# Minibinder mutations against a Vitis RE1 Pol polyprotein

The target was the retrovirus-related Pol polyprotein from transposon RE1 of Vitis, or possibly one domain of it.

Target sequence: MMQLRLDFQTTKKGSLSMMDYILKLKTLVDNLAAIGEPVTNRDHILQLLGGLGADYNSMVASLTTREDEVSLHSVHTILLTHEQCLSLQNSAAEDHIIFANLTGTSYHLNNKR

Starting binder sequence: PPPPRGTRAGRAARRAEKALLRFQLRVAARIFREEREKRARAGNPLTPSELEWMAERLEDLRRRIAA

This is the structural model for those sequences.
Amino acid sequence: MMQLRLDFQTTKKGSLSMMDYILKLKTLVDNLAAIGEPVTNRDHILQLLGGLGADYNSMVASLTTREDEVSLHSVHTILLTHEQCLSLQNSAAEDHIIFANLTGTSYHLNNKR
Amino acid sequence: PPPPRGTRAGRAARRAEKALLRFQLRVAARIFREEREKRARAGNPLTPSELEWMAERLEDLRRRIAA
């Protein structure tokens, strides 16, 4: 009971792959819902972003300072593709225009399924 | 707020949005395929709940591209 909520609140990405981290939090949220303690999409997003390391600070700041709603689906997609986009940028000229230009107009922090 | 879709700026913004969504769909689909293969090799195949979660993410991207 209390352990599941504590696990959710303290889970960090750390050395996990982004995919493993996202699935770990999904499992915790699903388990909490099964015992009658559902997690809102907003709290899910906040924990997901809050558990990321310093390498993600500028992306997290961009997502959290927007008052527009960003769906949980969008947050998952952005996080998964961010590592891929950074890998491409590191091997070529630095160009993050894809993230800055496109994410700013389509993503809102609100929302749900 | 995004510019109105009927303007030149609005059409450019929508094209840029679709390009990002298509990139995201391609990358997510590859990541999910790789995870499925990794889990199968380890004798720990994805659960139905995990497969449904992945399908929902891809379907959301497809809907947003089509909109």

All structures and binding outcomes here were computed, and none was checked by experiment.

Mutant 1. The binder received methionine in place of Leu61, a second-helix residue that lay against the target's Thr77. The mutation was computed to be unfavorable, and the parent sequence was kept. Methionine only grazed Thr77, and the binder's Arg57 lost its hydrogen bond to the target's His76. New contacts elsewhere did not compensate, which suggested that compact, branched leucine fitted this spot better than a flexible chain.

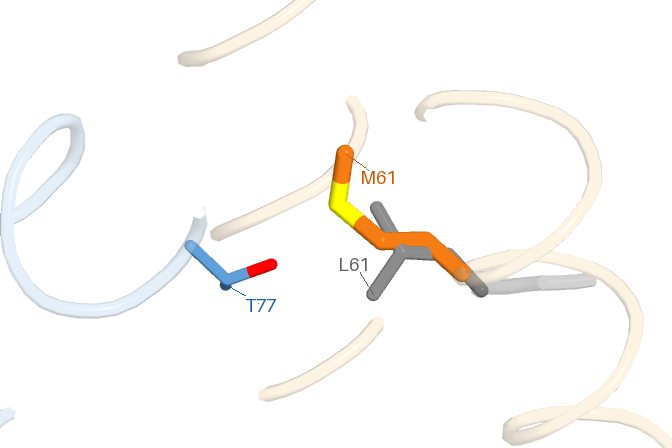
Methionine in place of Leu61 near the target's Thr77, with the old side chain gray, the new one orange and target residues blue. Throughout, dashed lines are the polar contacts of just the one model drawn; the text follows the consensus of the predictions, so the two can differ.

Mutant 2. Glutamine was put in place of Trp53, whose ring reached from the binder's second helix to the target's Met19, Ile22, Leu23, Lys26 and His76. By the model, this mutant was far less likely to bind, and it was dropped. It could not be placed reliably on the target. A smaller, polar side chain probably could not cover the largely nonpolar patch that the tryptophan had filled.

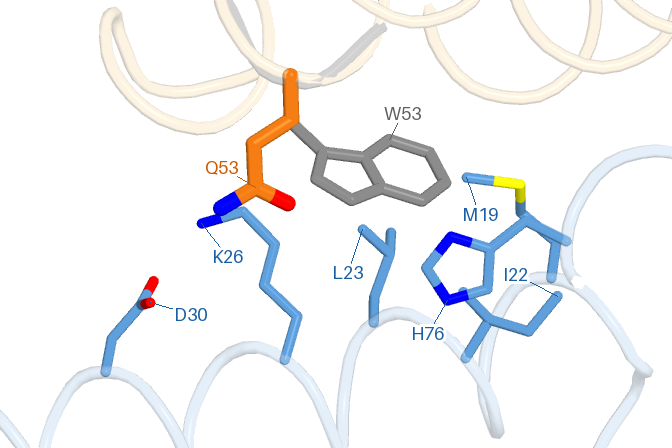
Glutamine in place of Trp53, overlaid on the parent complex, with the target's Met19, Ile22, Leu23, Lys26, Asp30 and His76.

Mutant 3. This mutant carried leucine in place of Lys38, a first-helix residue that formed a salt bridge with the target's Asp20. The computed effect was strongly unfavorable, so the parent sequence stood. No dependable binding arrangement emerged. Losing the positive charge may have been especially costly because the binder's Glu35 also sat near Asp20, leaving their repulsion unbalanced.

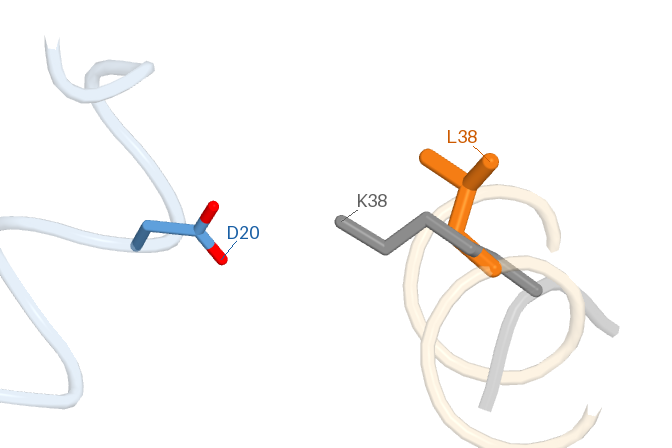
Leucine in place of Lys38, with the target's Asp20.

Mutant 4. The first helix took aspartate in place of Glu35, which touched the target's Met19 and held a negative charge close to its Asp20. The model rated binding much less likely, and the mutation was discarded. The binder's position on the target became uncertain. Aspartate plausibly kept the repulsion while offering less carbon to Met19, and it is also a poorer helix former than glutamate.

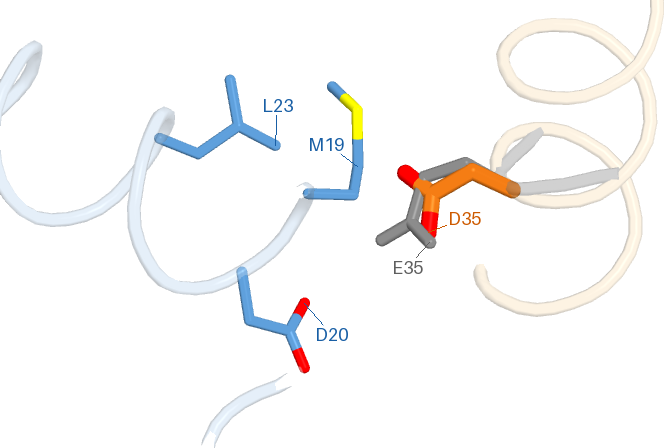
Aspartate in place of Glu35, overlaid on the parent complex, with the target's Met19, Asp20 and Leu23.

Mutant 5. Histidine was introduced in place of Arg57, on the second helix, where arginine had rested against the target's His73 and His76 and hydrogen-bonded to both. The mutation was computed to be favorable, and this mutant became the parent sequence. Histidine still touched both residues and kept the bond to His73, but traded the bond to His76 for one to the target's Thr77, which it also lay against. The binder moved, bringing its Glu50 onto the target's Leu23. A compact ring that can both pack and hydrogen-bond seemed to suit this polar site.

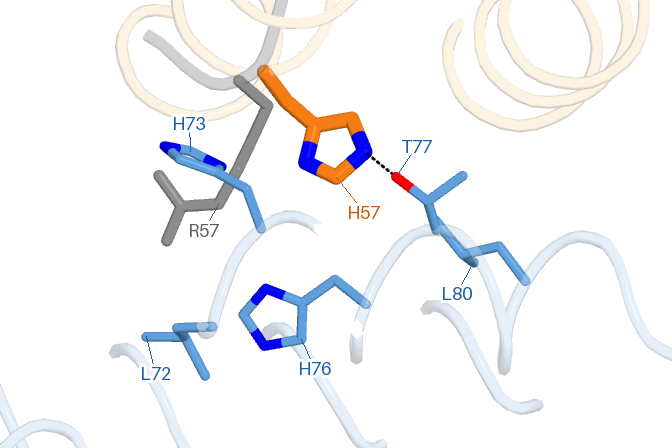
Histidine in place of Arg57, with the target's Leu72, His73, His76, Thr77 and Leu80.

Mutant 6. The mutation was leucine in place of Arg39, a first-helix residue in only glancing contact with the target's Leu23. It was computed to be about neutral and was not carried forward. Although the binder shifted, leucine made the same faint contact. The position appeared too peripheral for a nonpolar side chain to add much, and its positive charge appeared dispensable.

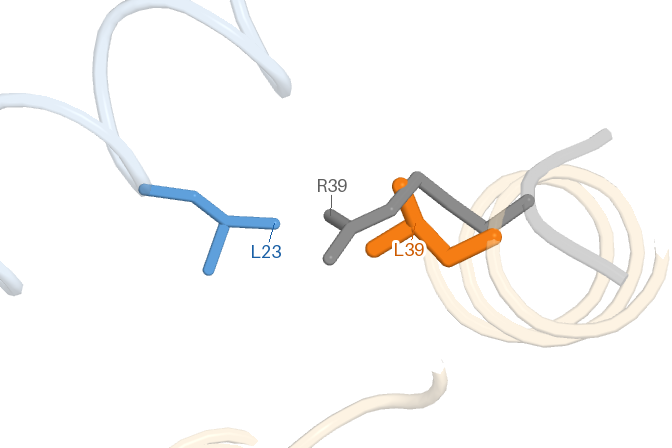
Leucine in place of Arg39, with the target's Leu23.

Mutant 7. Leucine went in place of Phe32, whose ring extended from the first helix to the target's Met19 and Leu80. Predicted binding became far less likely, and the parent sequence was retained. Leucine held on to Met19 but lost Leu80, and the binder sat differently. Being nonpolar was apparently not enough here, as spanning both target residues seemed to take the reach of the aromatic ring.

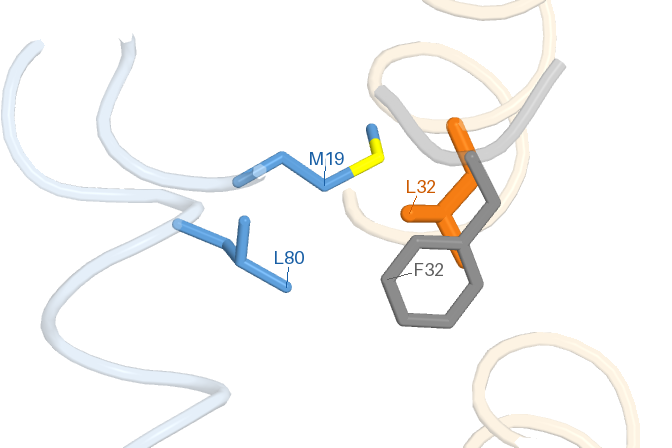
Leucine in place of Phe32, with the target's Met19 and Leu80.

Mutant 8. This mutant had alanine in place of Phe23, a first-helix residue that lay against the target's Gln84, Cys85 and Leu88 in the parent complex. The model found the mutation highly unfavorable, and it was set aside. Alanine made no lasting contact and the binder shifted. Its Trp53 gained the target's Leu80, but its Gln24, Ile31 and Lys38 parted from the target's Thr77, Met19 and Asp20, respectively. The ring had probably helped hold the whole first helix in position.

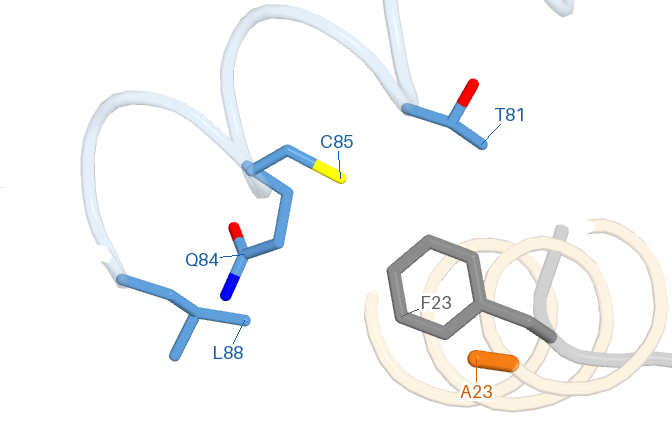
Alanine in place of Phe23, with the target's Thr81, Gln84, Cys85 and Leu88.

Mutant 9. Glutamate was tried in place of Arg39, the binder residue that just brushed the target's Leu23. By the model, the mutant was much less likely to bind, so it was not kept. It had no well-defined placement on the target. Since leucine had been tolerated here, the likely cause was the added negative charge, in a region that already held the target's Asp20 and the binder's Glu35.

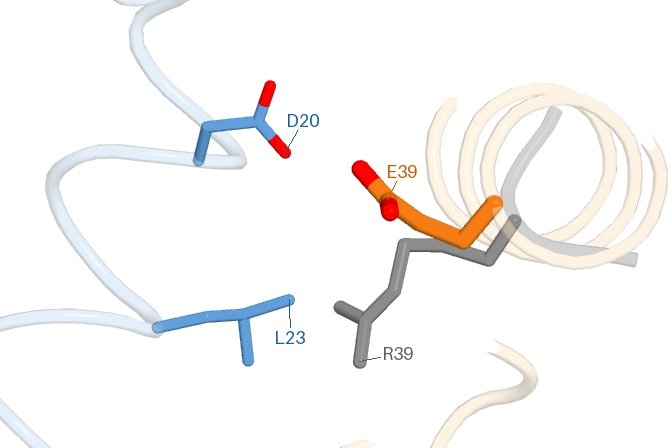
Glutamate in place of Arg39, overlaid on the parent complex, with the target's Asp20 and Leu23.

Mutant 10. The binder was given tryptophan in place of Ile31, which nestled against the target's Met19 and Leu80 from the first helix. This was computed to be very unfavorable, and the parent sequence remained. The model could not settle on how the two proteins met. The bulky ring was probably too large for a space that isoleucine already shared with the binder's Phe32.

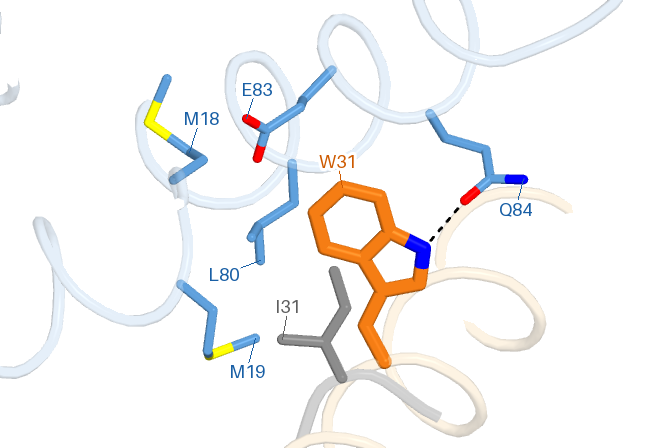
Tryptophan in place of Ile31, with the target's Met18, Met19, Leu80, Glu83 and Gln84.

Mutant 11. Tyrosine was put in place of Glu35, which in this parent touched the target's Met19 and Leu23 and still lay near the like charge of its Asp20. The mutant was far more likely to bind, by the model, and became the parent sequence. Tyrosine lay against all of these residues and hydrogen-bonded to Asp20. As the binder resettled, its Phe23 reached the target's Leu102, its Arg64 bonded to the target's Ser74, and its Trp53 left Met19. The gain likely came from turning a repulsion into a hydrogen bond while covering nonpolar surface with a ring, neither of which aspartate could have done.

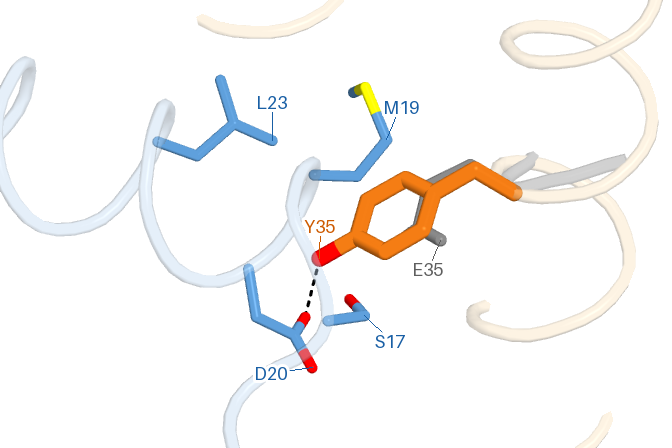
Tyrosine in place of Glu35, with the old binder overlaid on the new complex and the target's Ser17, Met19, Asp20 and Leu23 drawn.

Mutant 12. The first helix carried valine in place of Leu20, which only skimmed the target's Gly104. The computed likelihood of binding hardly changed, and the parent sequence was kept. Valine lightly touched the target's Ala100, Asn101 and Ser106, while the binder's Phe23 lost the target's Leu102. These contacts near the end of the target chain seemed to contribute little.

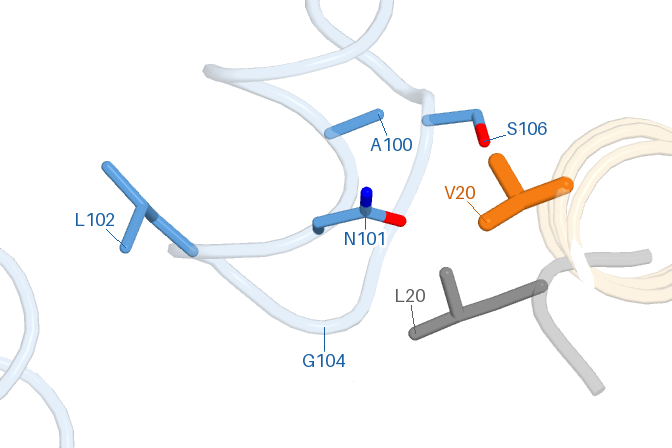
Valine in place of Leu20, with the target's Ala100, Asn101, Leu102, Gly104 and Ser106.

Mutant 13. Tryptophan was introduced in place of Ser49, a second-helix residue hydrogen-bonded to the target's Lys26. The model scored this as unfavorable, and it went no further. Tryptophan gave up that bond and found no consistent partner. Elsewhere, the binder's Leu20 gained the target's Asn101, but its Phe23 and Arg64 lost the target's Leu102 and Ser74. A small hydroxyl that could accept a hydrogen bond from lysine was probably more useful here than bulk.

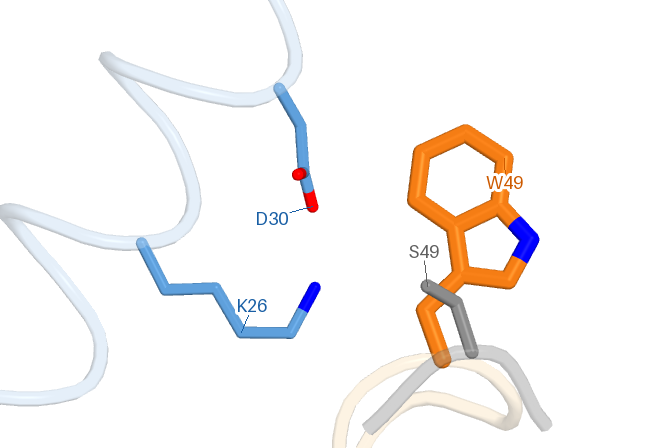
Tryptophan in place of Ser49, with the target's Lys26 and Asp30.

Mutant 14. This mutant had proline in place of Ile31, the binder residue set against the target's Met19 and Leu80. It was computed to be much less likely to bind and was dropped. Proline lost both partners and touched the target's Gln84 instead. The binder shifted, and although its Trp53 and Met54 moved onto Met19, its Arg64 lost the bond to the target's Ser74. Proline lacks a backbone amide hydrogen, so it probably disturbed the first helix as well as underfilling the site.

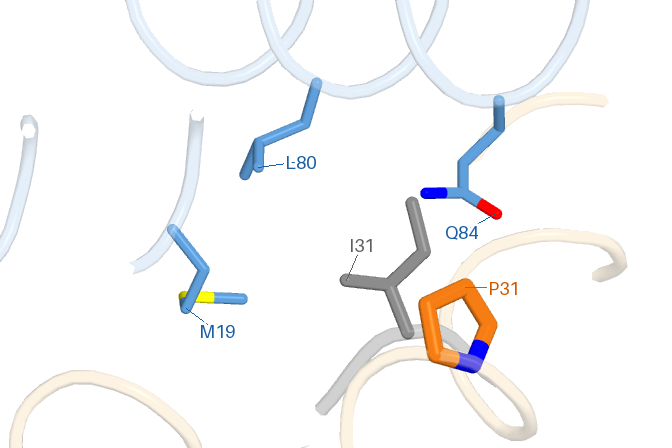
Proline in place of Ile31, with the target's Met19, Leu80 and Gln84.

Mutant 15. Valine went in place of Ala28, a first-helix residue with no persistent contact with the target. The computed effect was favorable, and the mutant became the parent sequence. Valine made light contact with the target's Thr77 and Thr81. Meanwhile the binder's Lys38 lost its salt bridge to the target's Asp20, its Phe23 left the target's Leu102, and its His57 stopped packing against Thr77 but stayed hydrogen-bonded to it. Valine may have filled a small gap, though the contacts alone did not explain the gain.

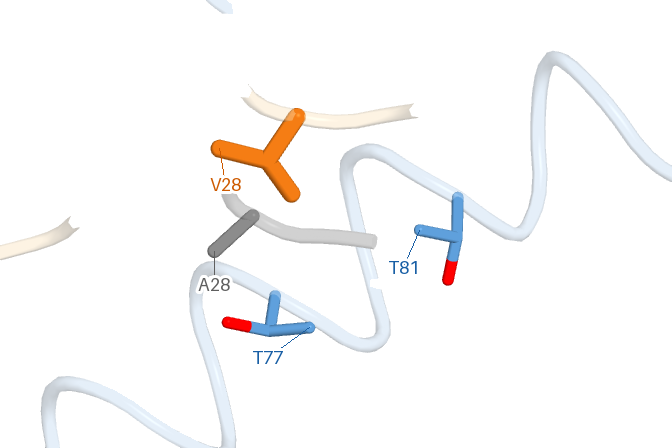
Valine in place of Ala28, with the target's Thr77 and Thr81.

Mutant 16. The second helix took glutamine in place of Glu50, which leaned on the target's Leu23. By the model, binding was about as likely as before, and the parent sequence stood. Glutamine made the same contact, suggesting that it depended on the carbon chain common to both residues rather than on charge.

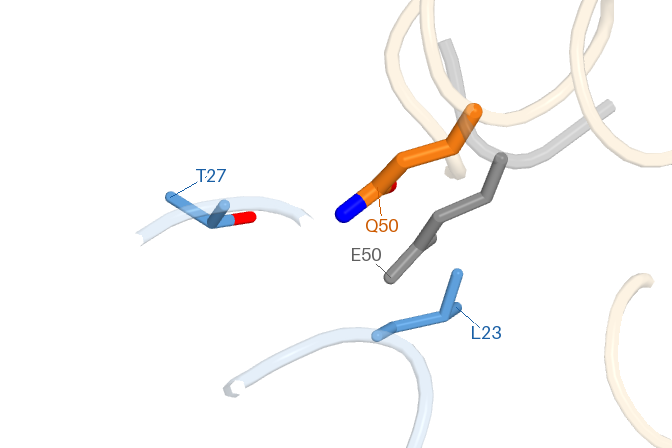
Glutamine in place of Glu50, with the target's Leu23 and Thr27.

Mutant 17. Isoleucine was tried in place of Arg36, a first-helix residue that did not regularly meet the target. The mutation was computed to be roughly neutral and was not adopted. Isoleucine also stayed clear of the target, which probably explained why so different a side chain mattered so little.

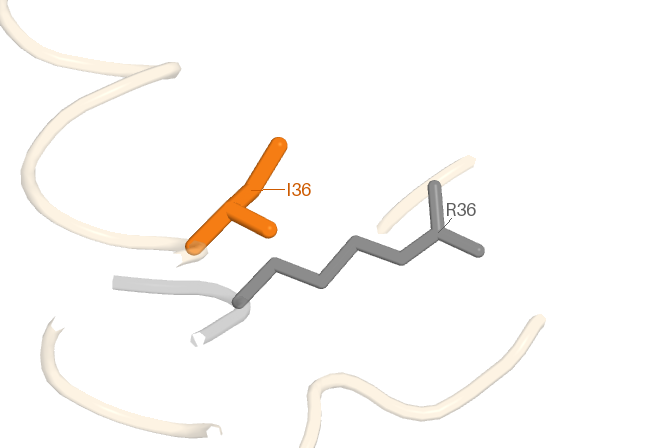
Isoleucine in place of Arg36, with no target residue near enough to be drawn.

Mutant 18. The binder received isoleucine in place of Leu20, which had no stable partner on the target in this parent. The model showed essentially no change, and the parent sequence was kept. The binder moved, but isoleucine found no stable partner either. As with valine, the position seemed indifferent to the choice among branched nonpolar residues.

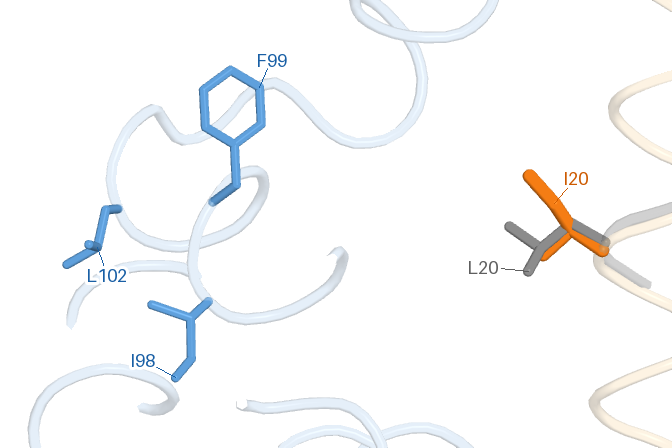
Isoleucine in place of Leu20, with the target's Ile98, Phe99 and Leu102.

The best design overall was mutant 15, with valine in place of Ala28, tyrosine in place of Glu35 and histidine in place of Arg57. Its interface was modelled with confidence, and it was computed to be far more likely to bind than the starting binder.

Final binder sequence: PPPPRGTRAGRAARRAEKALLRFQLRVVARIFREYREKRARAGNPLTPSELEWMAEHLEDLRRRIAA

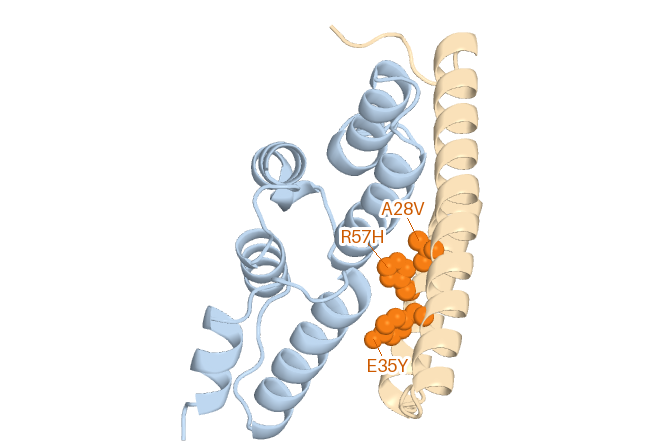
The whole final complex, with the target pale blue, the binder pale orange and the side chains that differ from the start as orange spheres.

The predictions favored a binder that covered the target's nonpolar Met19, Ile22, Leu23 and Leu80 with closely fitting side chains. That meant aromatic rings at binder positions 32 and 53 and a medium-sized, helix-compatible residue such as isoleucine at 31. The binder's Phe23 also mattered greatly when mutated, although it was not among the main contacts of the final complex. Valine was preferred to alanine at position 28, and leucine to methionine at 61.

Around that core, the predictions favored hydrogen-bonding partners: the binder's Tyr35 for the target's Asp20, Ser49 for its Lys26, and His57 for its Thr77, alongside its His73 and His76. Tyrosine gave the largest computed gain. The binder's Lys38 was important while Glu35 was present, but its salt bridge was absent from the final complex. Binder positions 20, 36 and 50 tolerated the mutations tried.

The model's results argued against acidic residues at binder positions 35 and 39, near the target's Asp20, and against smaller replacements for the aromatics at 23, 32 and 53. They also argued against tryptophan at 31 or 49, and against proline at 31, within the first helix.